# Side-chain changes in a minibinder against an MmcQ-like protein

The starting design is an 84-residue helical minibinder that lays its third helix across the strands and loops of its target, an MmcQ-like protein from Bacillota.

Target sequence: MLELRQYCLDKKGAAEDFPFGEDIHVMKVGGKMFALLATGENGLQISLKCEPDLAETLRFQYQAIKPGYHLNKRHWNTVEVDGTVPEQELLSQIDLSYHLVFKGLPKAKQQLIHS

Starting design: SSKEEIELYKVFLEAIRNLAGGKLDDAKKKLKEAEKLAKKYGLDDIFEEAEMTINILAARGDKKPIEKYEKELEDIYDELKKSQ

Predicted starting complex, target first:
Amino acid sequence: MLELRQYCLDKKGAAEDFPFGEDIHVMKVGGKMFALLATGENGLQISLKCEPDLAETLRFQYQAIKPGYHLNKRHWNTVEVDGTVPEQELLSQIDLSYHLVFKGLPKAKQQLIHS
Amino acid sequence: SSKEEIELYKVFLEAIRNLAGGKLDDAKKKLKEAEKLAKKYGLDDIFEEAEMTINILAARGDKKPIEKYEKELEDIYDELKKSQ
């Protein structure tokens, strides 16, 4: 079974932080959050950044995908990891979130991370 | 550091201080004020990070993480003012 935490941490320059307590894992690149992992009432949840139009499309396509819990709802989704969203889709959404956050970093920081 | 960043972080401080005092509605009003400033100044990325942090802190309600973030914002604000 693929561990989502490890998949996030394998991304270049990824780091783990716990600004809200040890039970919430915040994955950062260049000091900016690209994934938030927590256990909710219904199991593991992962919150990810996404373009607004795609975020809305994914919510329509998957009941397990909700507007970002306590996050900017235009740019963030929360995925309940309940088996109904295919693994490849989850990994794709992690890749996208990392990309969007990375591309928003200052160019000098982008170069430092990928040098 | 710009005067614009100083002004924005001052509003973040006001938001977290209201949250620390149990004034959730006032904290959210300050976040709306910060959003307008961030759009005016082109500092949307800074606002997005602070908004998400404050919203999660508010939802969890734990005092120590709130106090820690308040101190972090104070340190940033003080450093920005020093470099002006």
């Amino acid at each position: 079974m693929l561990e989502l935490r490890q998949y996030c941490l394998d991304k270049k320059g990824a780091a783990e932080d716990f600004p809200f307590g040890e039970d919430i894992h915040v994955m950062k690149v260049g000091g900016k959050m690209f994934a938030l992992l927590a256990t909710g009432e219904n199991g593991l949840q992962i919150s990810l950044k996404c373009e607004p139009d795609l975020a809305e499309t994914l919510r329509f396509q998957y009941q397990a995908i909700k507007p970002g819990y306590h996050l900017n709802k235009r740019h963030w989704n929360t995925v309940e990891v309940d088996g109904t969203v295919p693994e490849q889709e989850l990994l794709s959404q992690i890749d996208l979130s990392y990309h969007l956050v990375f591309k928003g970093l200052p160019k000098a920081k982008q170069q430092l991370i990928h040098s | 550091s710009s005067k614009e960043e100083i002004e924005l972080y001052k509003v973040f401080l006001e938001a977290i201080r209201n949250l620390a005092g149990g004034k959730l509605d006032d904290a959210k009003k300050k976040l709306k004020e910060a959003e307008k400033l961030a759009k005016k100044y082109g500092l949307d990325d800074i606002f997005e990070e602070a908004e998400m942090t404050i919203n999660i802190l508010a939802a969890r309600g734990d005092k120590k993480p709130i106090e820690k973030y308040e101190k972090e914002l104070e340190d940033i604000y003080d450093e920005l003012k020093k470099s002006q």

At one end of the interface, binder E48 forms a salt bridge with target K49 and a hydrogen bond with target W76. Binder M52 rests against target M33, L71 and W76, while binder N55 and A59 meet target H70. Binder T53, I56 and L57 gather around F20, an aromatic loop residue of the target, and binder R60 pairs with target D23 at the far end.

All structures and outcomes here come from computation, and none from an assay. Each step places a mutation in the template, meaning the best design so far, and is judged against that template.

1. Predicted binding affinity following I56->R, in helix 3, turns out far lower. The isoleucine lies against target F20, whereas the arginine variant cannot be placed on the target with confidence. A long, charged side chain probably suits this nonpolar surface poorly, and the template keeps I56.

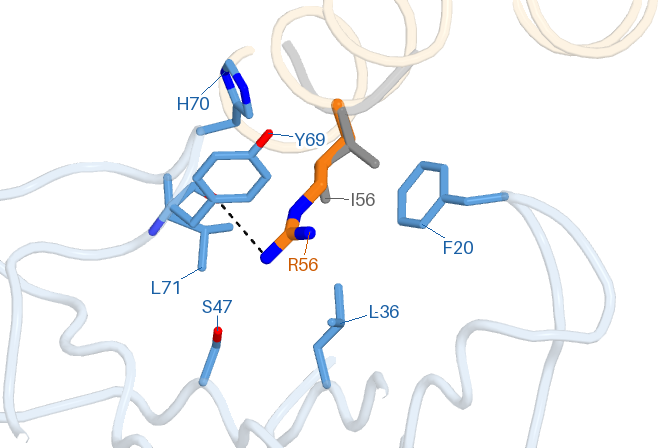
I56->R, with the old side chain in gray, the new one in orange, and target residues including F20, L36, H70 and L71 in blue. Here and below, any dashes link polar atoms that lie close in one sampled model; the text goes by what most predictions agree on, which may be fewer bonds.

2. Relative to the template, M52->F in helix 3 makes the design a poorer predicted binder. The ring retains target M33 and L71 and adds F20, L36 and H70, but leaves W76. Binder E48 loses its bonds to target K49 and W76 and turns to N72, while binder E49 and I56 gain target K32 and Y69, respectively. The rigid ring seems to rearrange its surroundings at a cost the new contacts do not repay, and it is dropped.

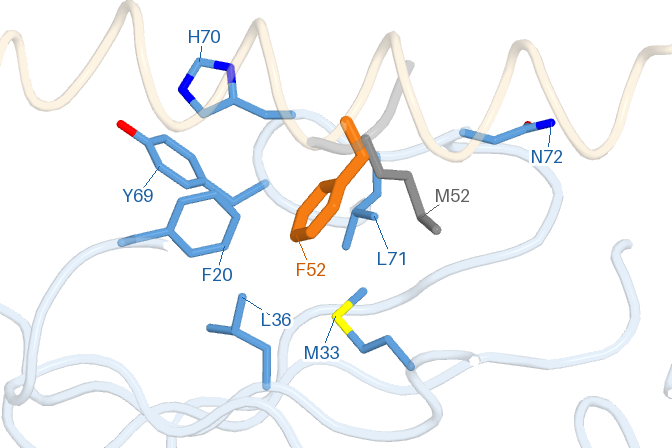
M52->F among target residues F20, M33, L36, H70 and L71.

3. Modelled binding after A59->R, late in helix 3, is worse than that of the template. The alanine methyl group touches target H70, but arginine finds no lasting partner. A small, close contact appears to be worth more here than a flexible charged chain, and alanine stays.

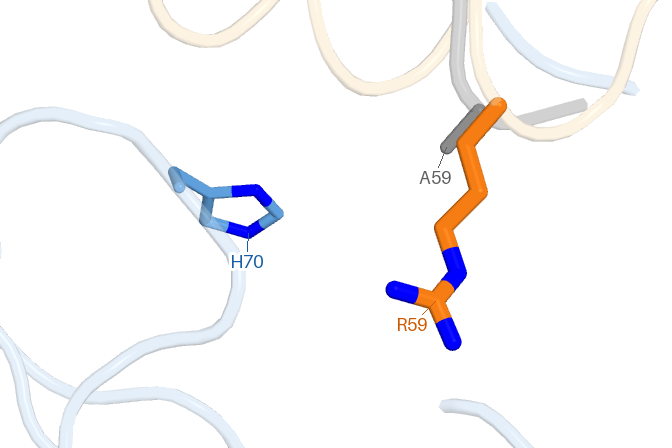
A59->R beside target H70.

4. The R60->K variant, also in helix 3, is predicted to be about as good a binder as the template. Arginine forms a salt bridge with target D23, hydrogen-bonds to the backbone of target F20 and touches target I24. Lysine keeps the salt bridge and leans on F20, which suggests that the charge pair matters more than the backbone bond. With no gain, the template retains R60.

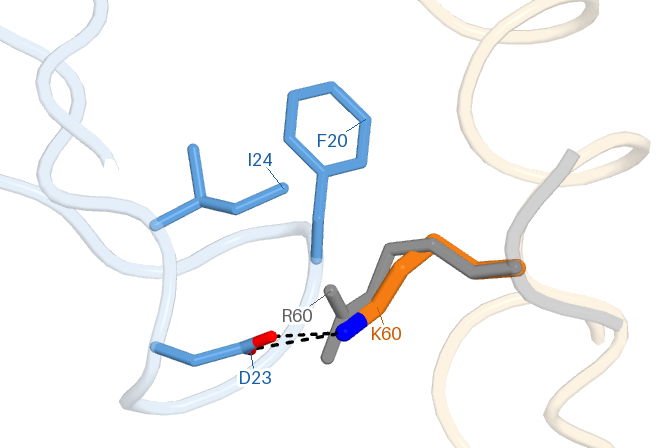
R60->K with target F20, D23 and I24.

5. Computed affinity following E49->P turns out far lower. The glutamate only grazes target G31, K32 and M33, and proline holds no persistent contact. The neighbouring binder E48 also loses its bonds to target K49 and W76. Proline lacks the backbone amide hydrogen that a helix uses, so it plausibly distorts helix 3. The mutation is discarded.

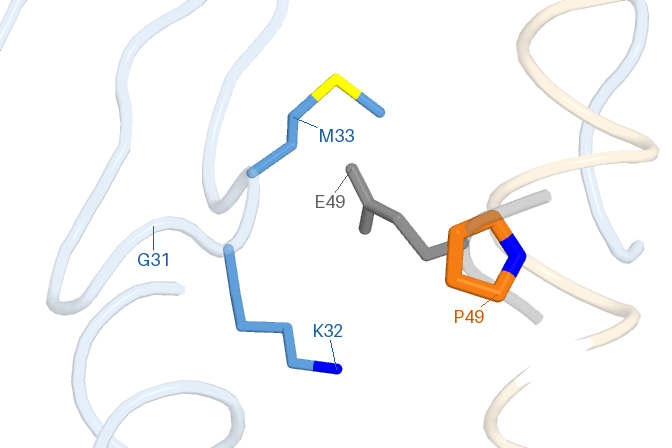
E49->P near target G31, K32 and M33.

6. Compared with the template, T53->V in helix 3 yields a better predicted binder. Both residues sit against target F20 and have nearly the same branched shape, but valine carries a methyl group in place of the hydroxyl. A wholly nonpolar surface probably suits the aromatic ring better. V53 enters the template.

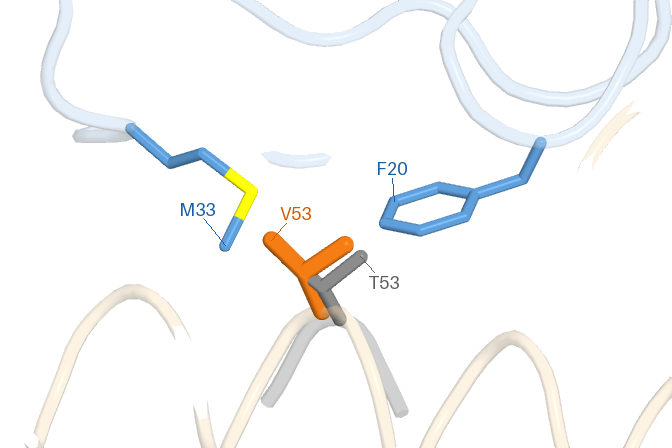
T53->V with target F20 and M33.

7. Expected binding after P65->L, in helix 4, is far worse than that of the new template. Leucine touches target F20 just as proline does, yet binder E49 loses both its packing against target M33 and its hydrogen bond to that residue's backbone. The substitution may shift how the helices sit on the target. Proline is retained.

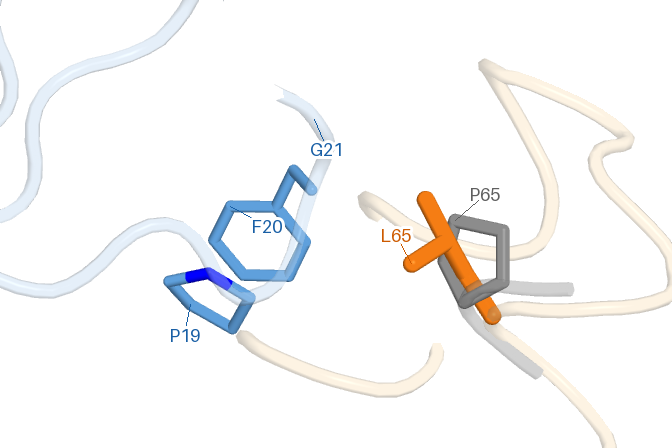
P65->L beside target P19, F20 and G21.

8. The I56->N variant is modelled as a far worse binder than the template. Isoleucine now spans target F20 and L71, while asparagine leaves the arrangement of the complex uncertain. Because asparagine is close to isoleucine in size, the likelier fault is a polar amide between hydrophobic partners. The template is unchanged.

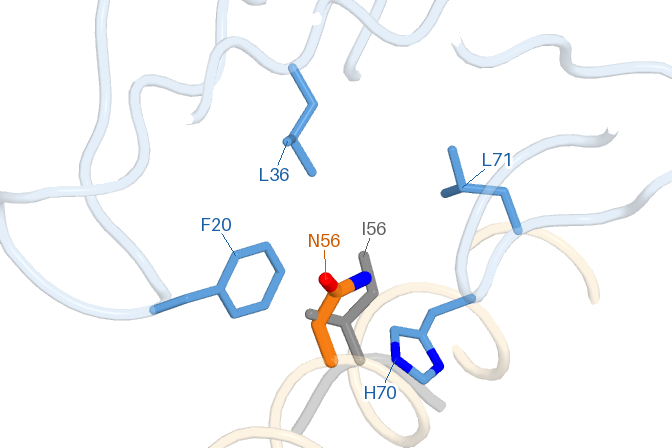
I56->N among target F20, L36, H70 and L71.

9. Predicted affinity following D45->E, early in helix 3, is essentially unchanged. The aspartate residue hydrogen-bonds through its backbone to target K32, whereas glutamate only skims target K32, K49 and G104. That peripheral bond apparently contributes little, and D45 stays.

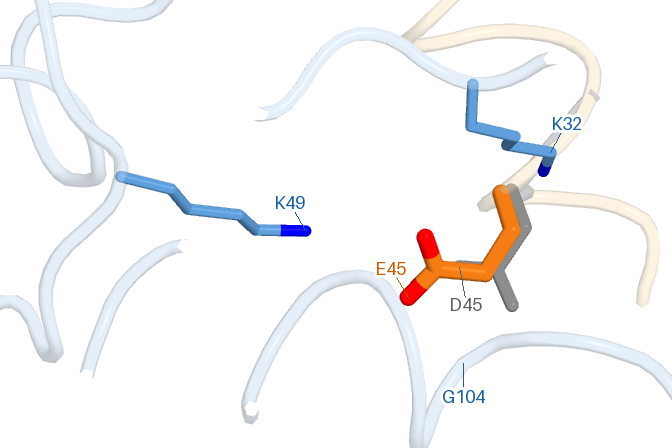
D45->E near target K32, K49 and G104.

10. Relative to the template, V53->Y gives a roughly equivalent predicted binder. Tyrosine keeps the contact with target F20, extends to P19 and hydrogen-bonds to K28 on a target strand. Meanwhile binder E49 loses its hydrogen bond and packing with target M33. The gains and losses may cancel, and valine remains.

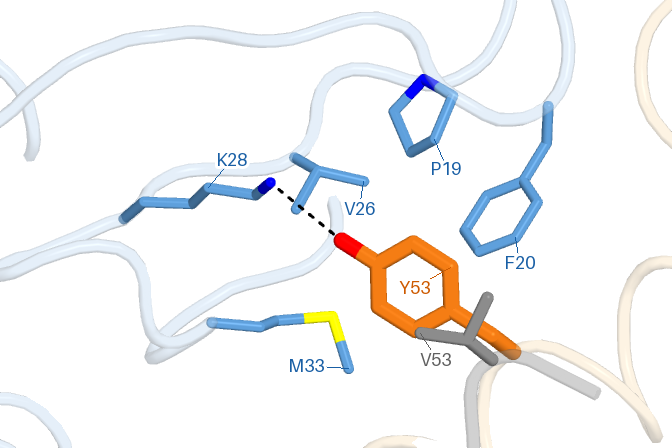
V53->Y with target P19, F20, K28 and M33.

11. Computed binding after V53->L is far worse than that of the template. Leucine still meets target F20, but binder E49 loses its hold on target K32 and M33, including the backbone hydrogen bond. Size alone cannot be the cause, since tyrosine is tolerated. Leucine may disturb the fit in a similar way while offering no compensating contacts, and it is not kept.

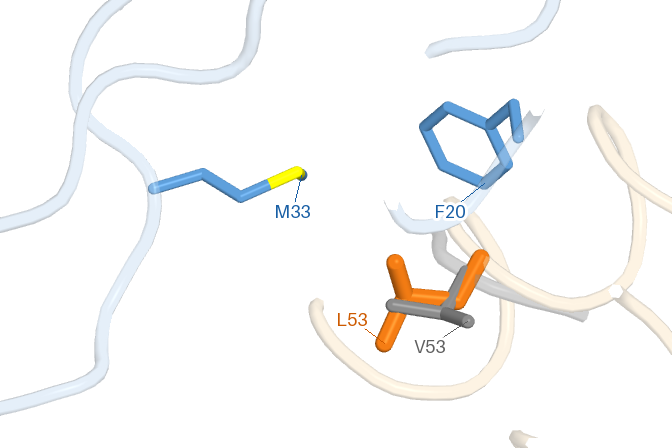
V53->L beside target F20 and M33.

12. The I56->T variant is expected to be a far worse binder than the template. Threonine reaches target F20 but no longer L71, and binder E49 loses its hydrogen bond to the backbone of target M33. Threonine branches as isoleucine does, so its shorter reach and polar hydroxyl are the probable liabilities. I56 stays.

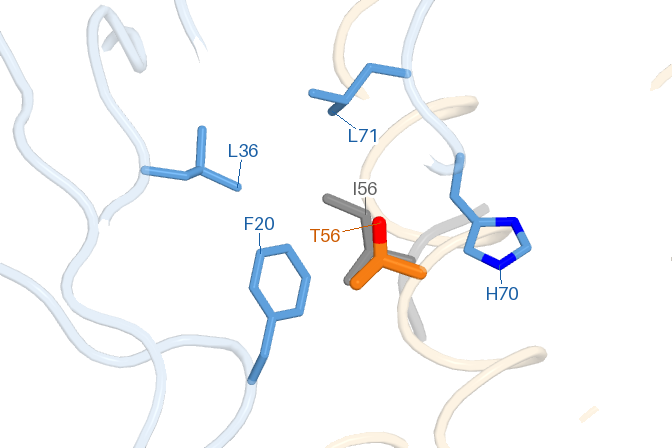
I56->T with target F20, L36, H70 and L71.

13. Modelled affinity following I56->L turns out lower. Leucine preserves the contacts with target F20 and L71 and adds H70, but binder P65 parts from target F20. The penalty is milder than with the polar or charged replacements, suggesting that this position needs hydrophobic character first and the shape of isoleucine second. Leucine is not adopted.

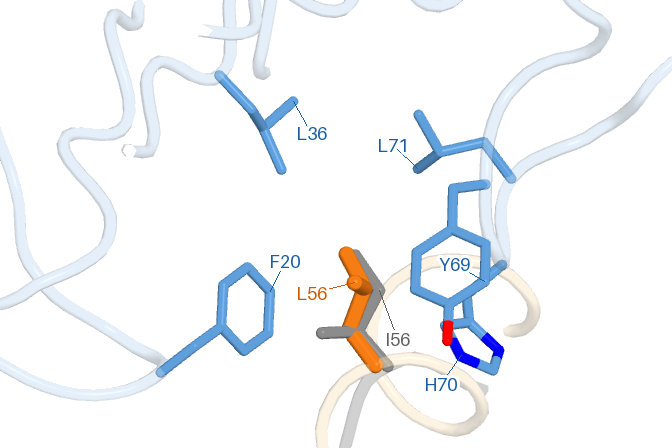
I56->L among target F20, L36, Y69, H70 and L71.

14. Against the template, P65->I makes the design a far poorer predicted binder. Contact with target F20 persists and binder N55 gains target H70, but binder E49 loses its contact with target K32 and its bond to the backbone of target M33. As with leucine here, a larger hydrophobic residue seems unable to reproduce the geometry that proline sets. The template keeps P65.

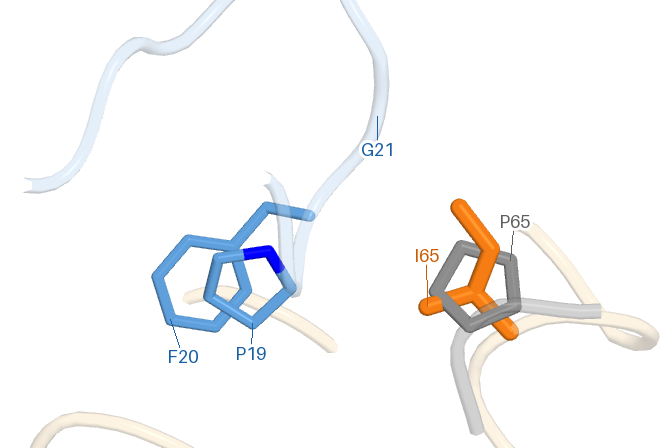
P65->I near target P19, F20 and G21.

15. Predicted binding after K68->R, in helix 4, is better than that of the template. Lysine only brushes target D17 and F18, whereas arginine forms a salt bridge with D17 and lies against target P19. Its longer reach and broad charged group probably allow this pairing, which appears to outweigh the nearby positive charge of target K28. R68 is carried forward.

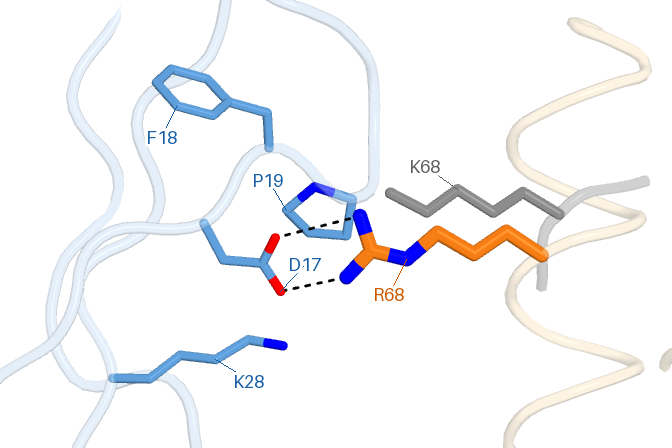
K68->R with target D17, F18, P19 and K28.

16. The P65->G variant is computed to be a far worse binder than the updated template. Glycine gives up the contact with target F20, although binder E48 gains one with target N72. Since both larger and smaller replacements fare badly, proline likely contributes a constrained backbone together with a compact nonpolar ring. It stays in place.

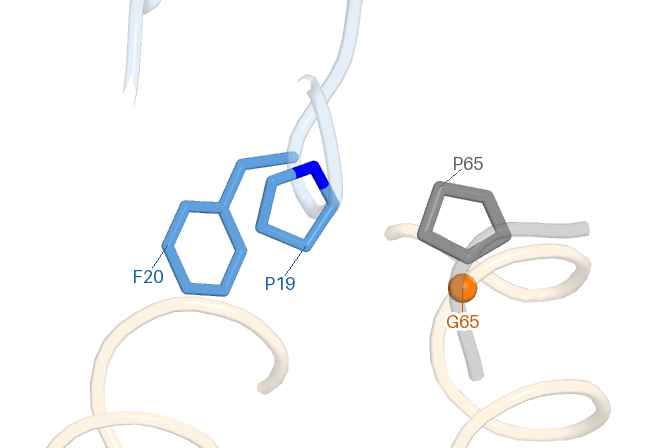
P65->G beside target P19 and F20.

17. Expected affinity following R60->T turns out lower. The short, neutral threonine maintains none of the contacts that arginine makes with target F20, D23 and I24. Taken with the tolerance of lysine in step 4, this points to a need for a long, positive side chain that reaches D23. R60 is retained.

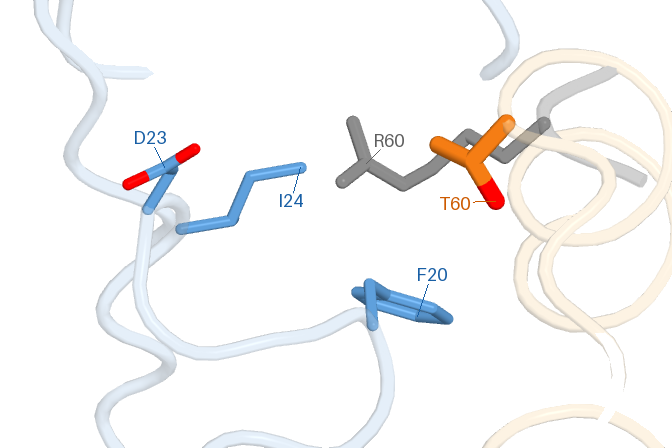
R60->T with target F20, D23 and I24.

18. Relative to the template, M52->N makes the design a better predicted binder. Asparagine gives up target M33 and W76, keeps L71 and hydrogen-bonds to the backbone of target N72. Binder E48 also gains contact with target N72 and H75, including a hydrogen bond to the latter. In contrast to phenylalanine, a small polar residue may satisfy the loop backbone and let this part of helix 3 settle against it. N52 joins the template.

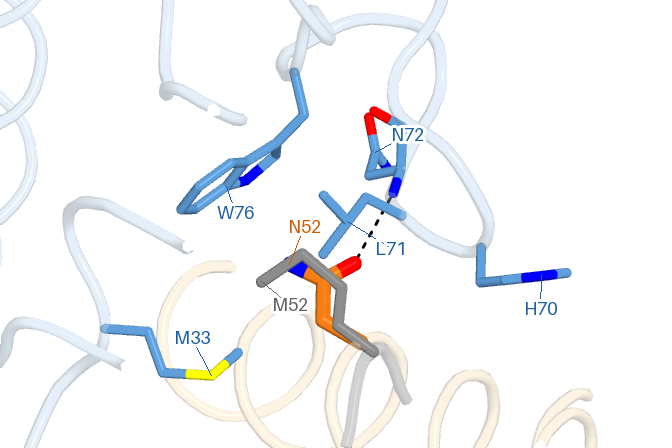
M52->N among target M33, H70, L71, N72 and W76.

The best design overall combines T53->V, K68->R and M52->N. It is predicted to bind far better than the starting design, and its interface is modelled with confidence.

Final design: SSKEEIELYKVFLEAIRNLAGGKLDDAKKKLKEAEKLAKKYGLDDIFEEAENVINILAARGDKKPIERYEKELEDIYDELKKSQ

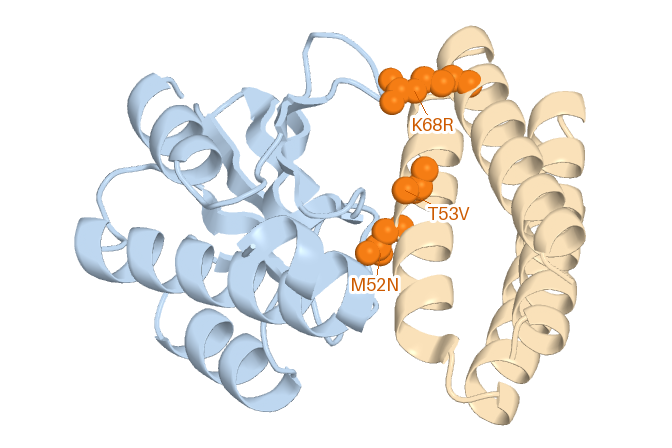
The whole final complex, with the target in pale blue, the binder in pale orange and the side chains that differ from the start as orange spheres.

The predictions favor a binder that surrounds target F20 with closely fitted nonpolar side chains, here V53, I56, L57 and P65. Isoleucine at 56 and proline at 65 outperform every replacement tried. At 53, valine improves on threonine and tyrosine roughly matches valine, while the role of L57 is inferred from its contact alone.

Around this centre, the predictions favor polar groups that reach specific partners. A long, positive residue at binder position 60 pairs with target D23, arginine at 68 pairs with target D17, and asparagine at 52 bonds to the backbone of target N72. Binder E48 engages target K49 and H75, and binder E49 bonds to the backbone of target M33, a link lost in several poorer variants. Alanine suits binder position 59, against target H70.

The binder changes to avoid are polar or charged residues at 56, leucine at 53 or 56, phenylalanine at 52, arginine at 59, a short neutral residue at 60, proline at 49 and removal of the proline at 65. Additional contacts are no guarantee of better predicted binding, particularly when they displace existing ones elsewhere along the interface.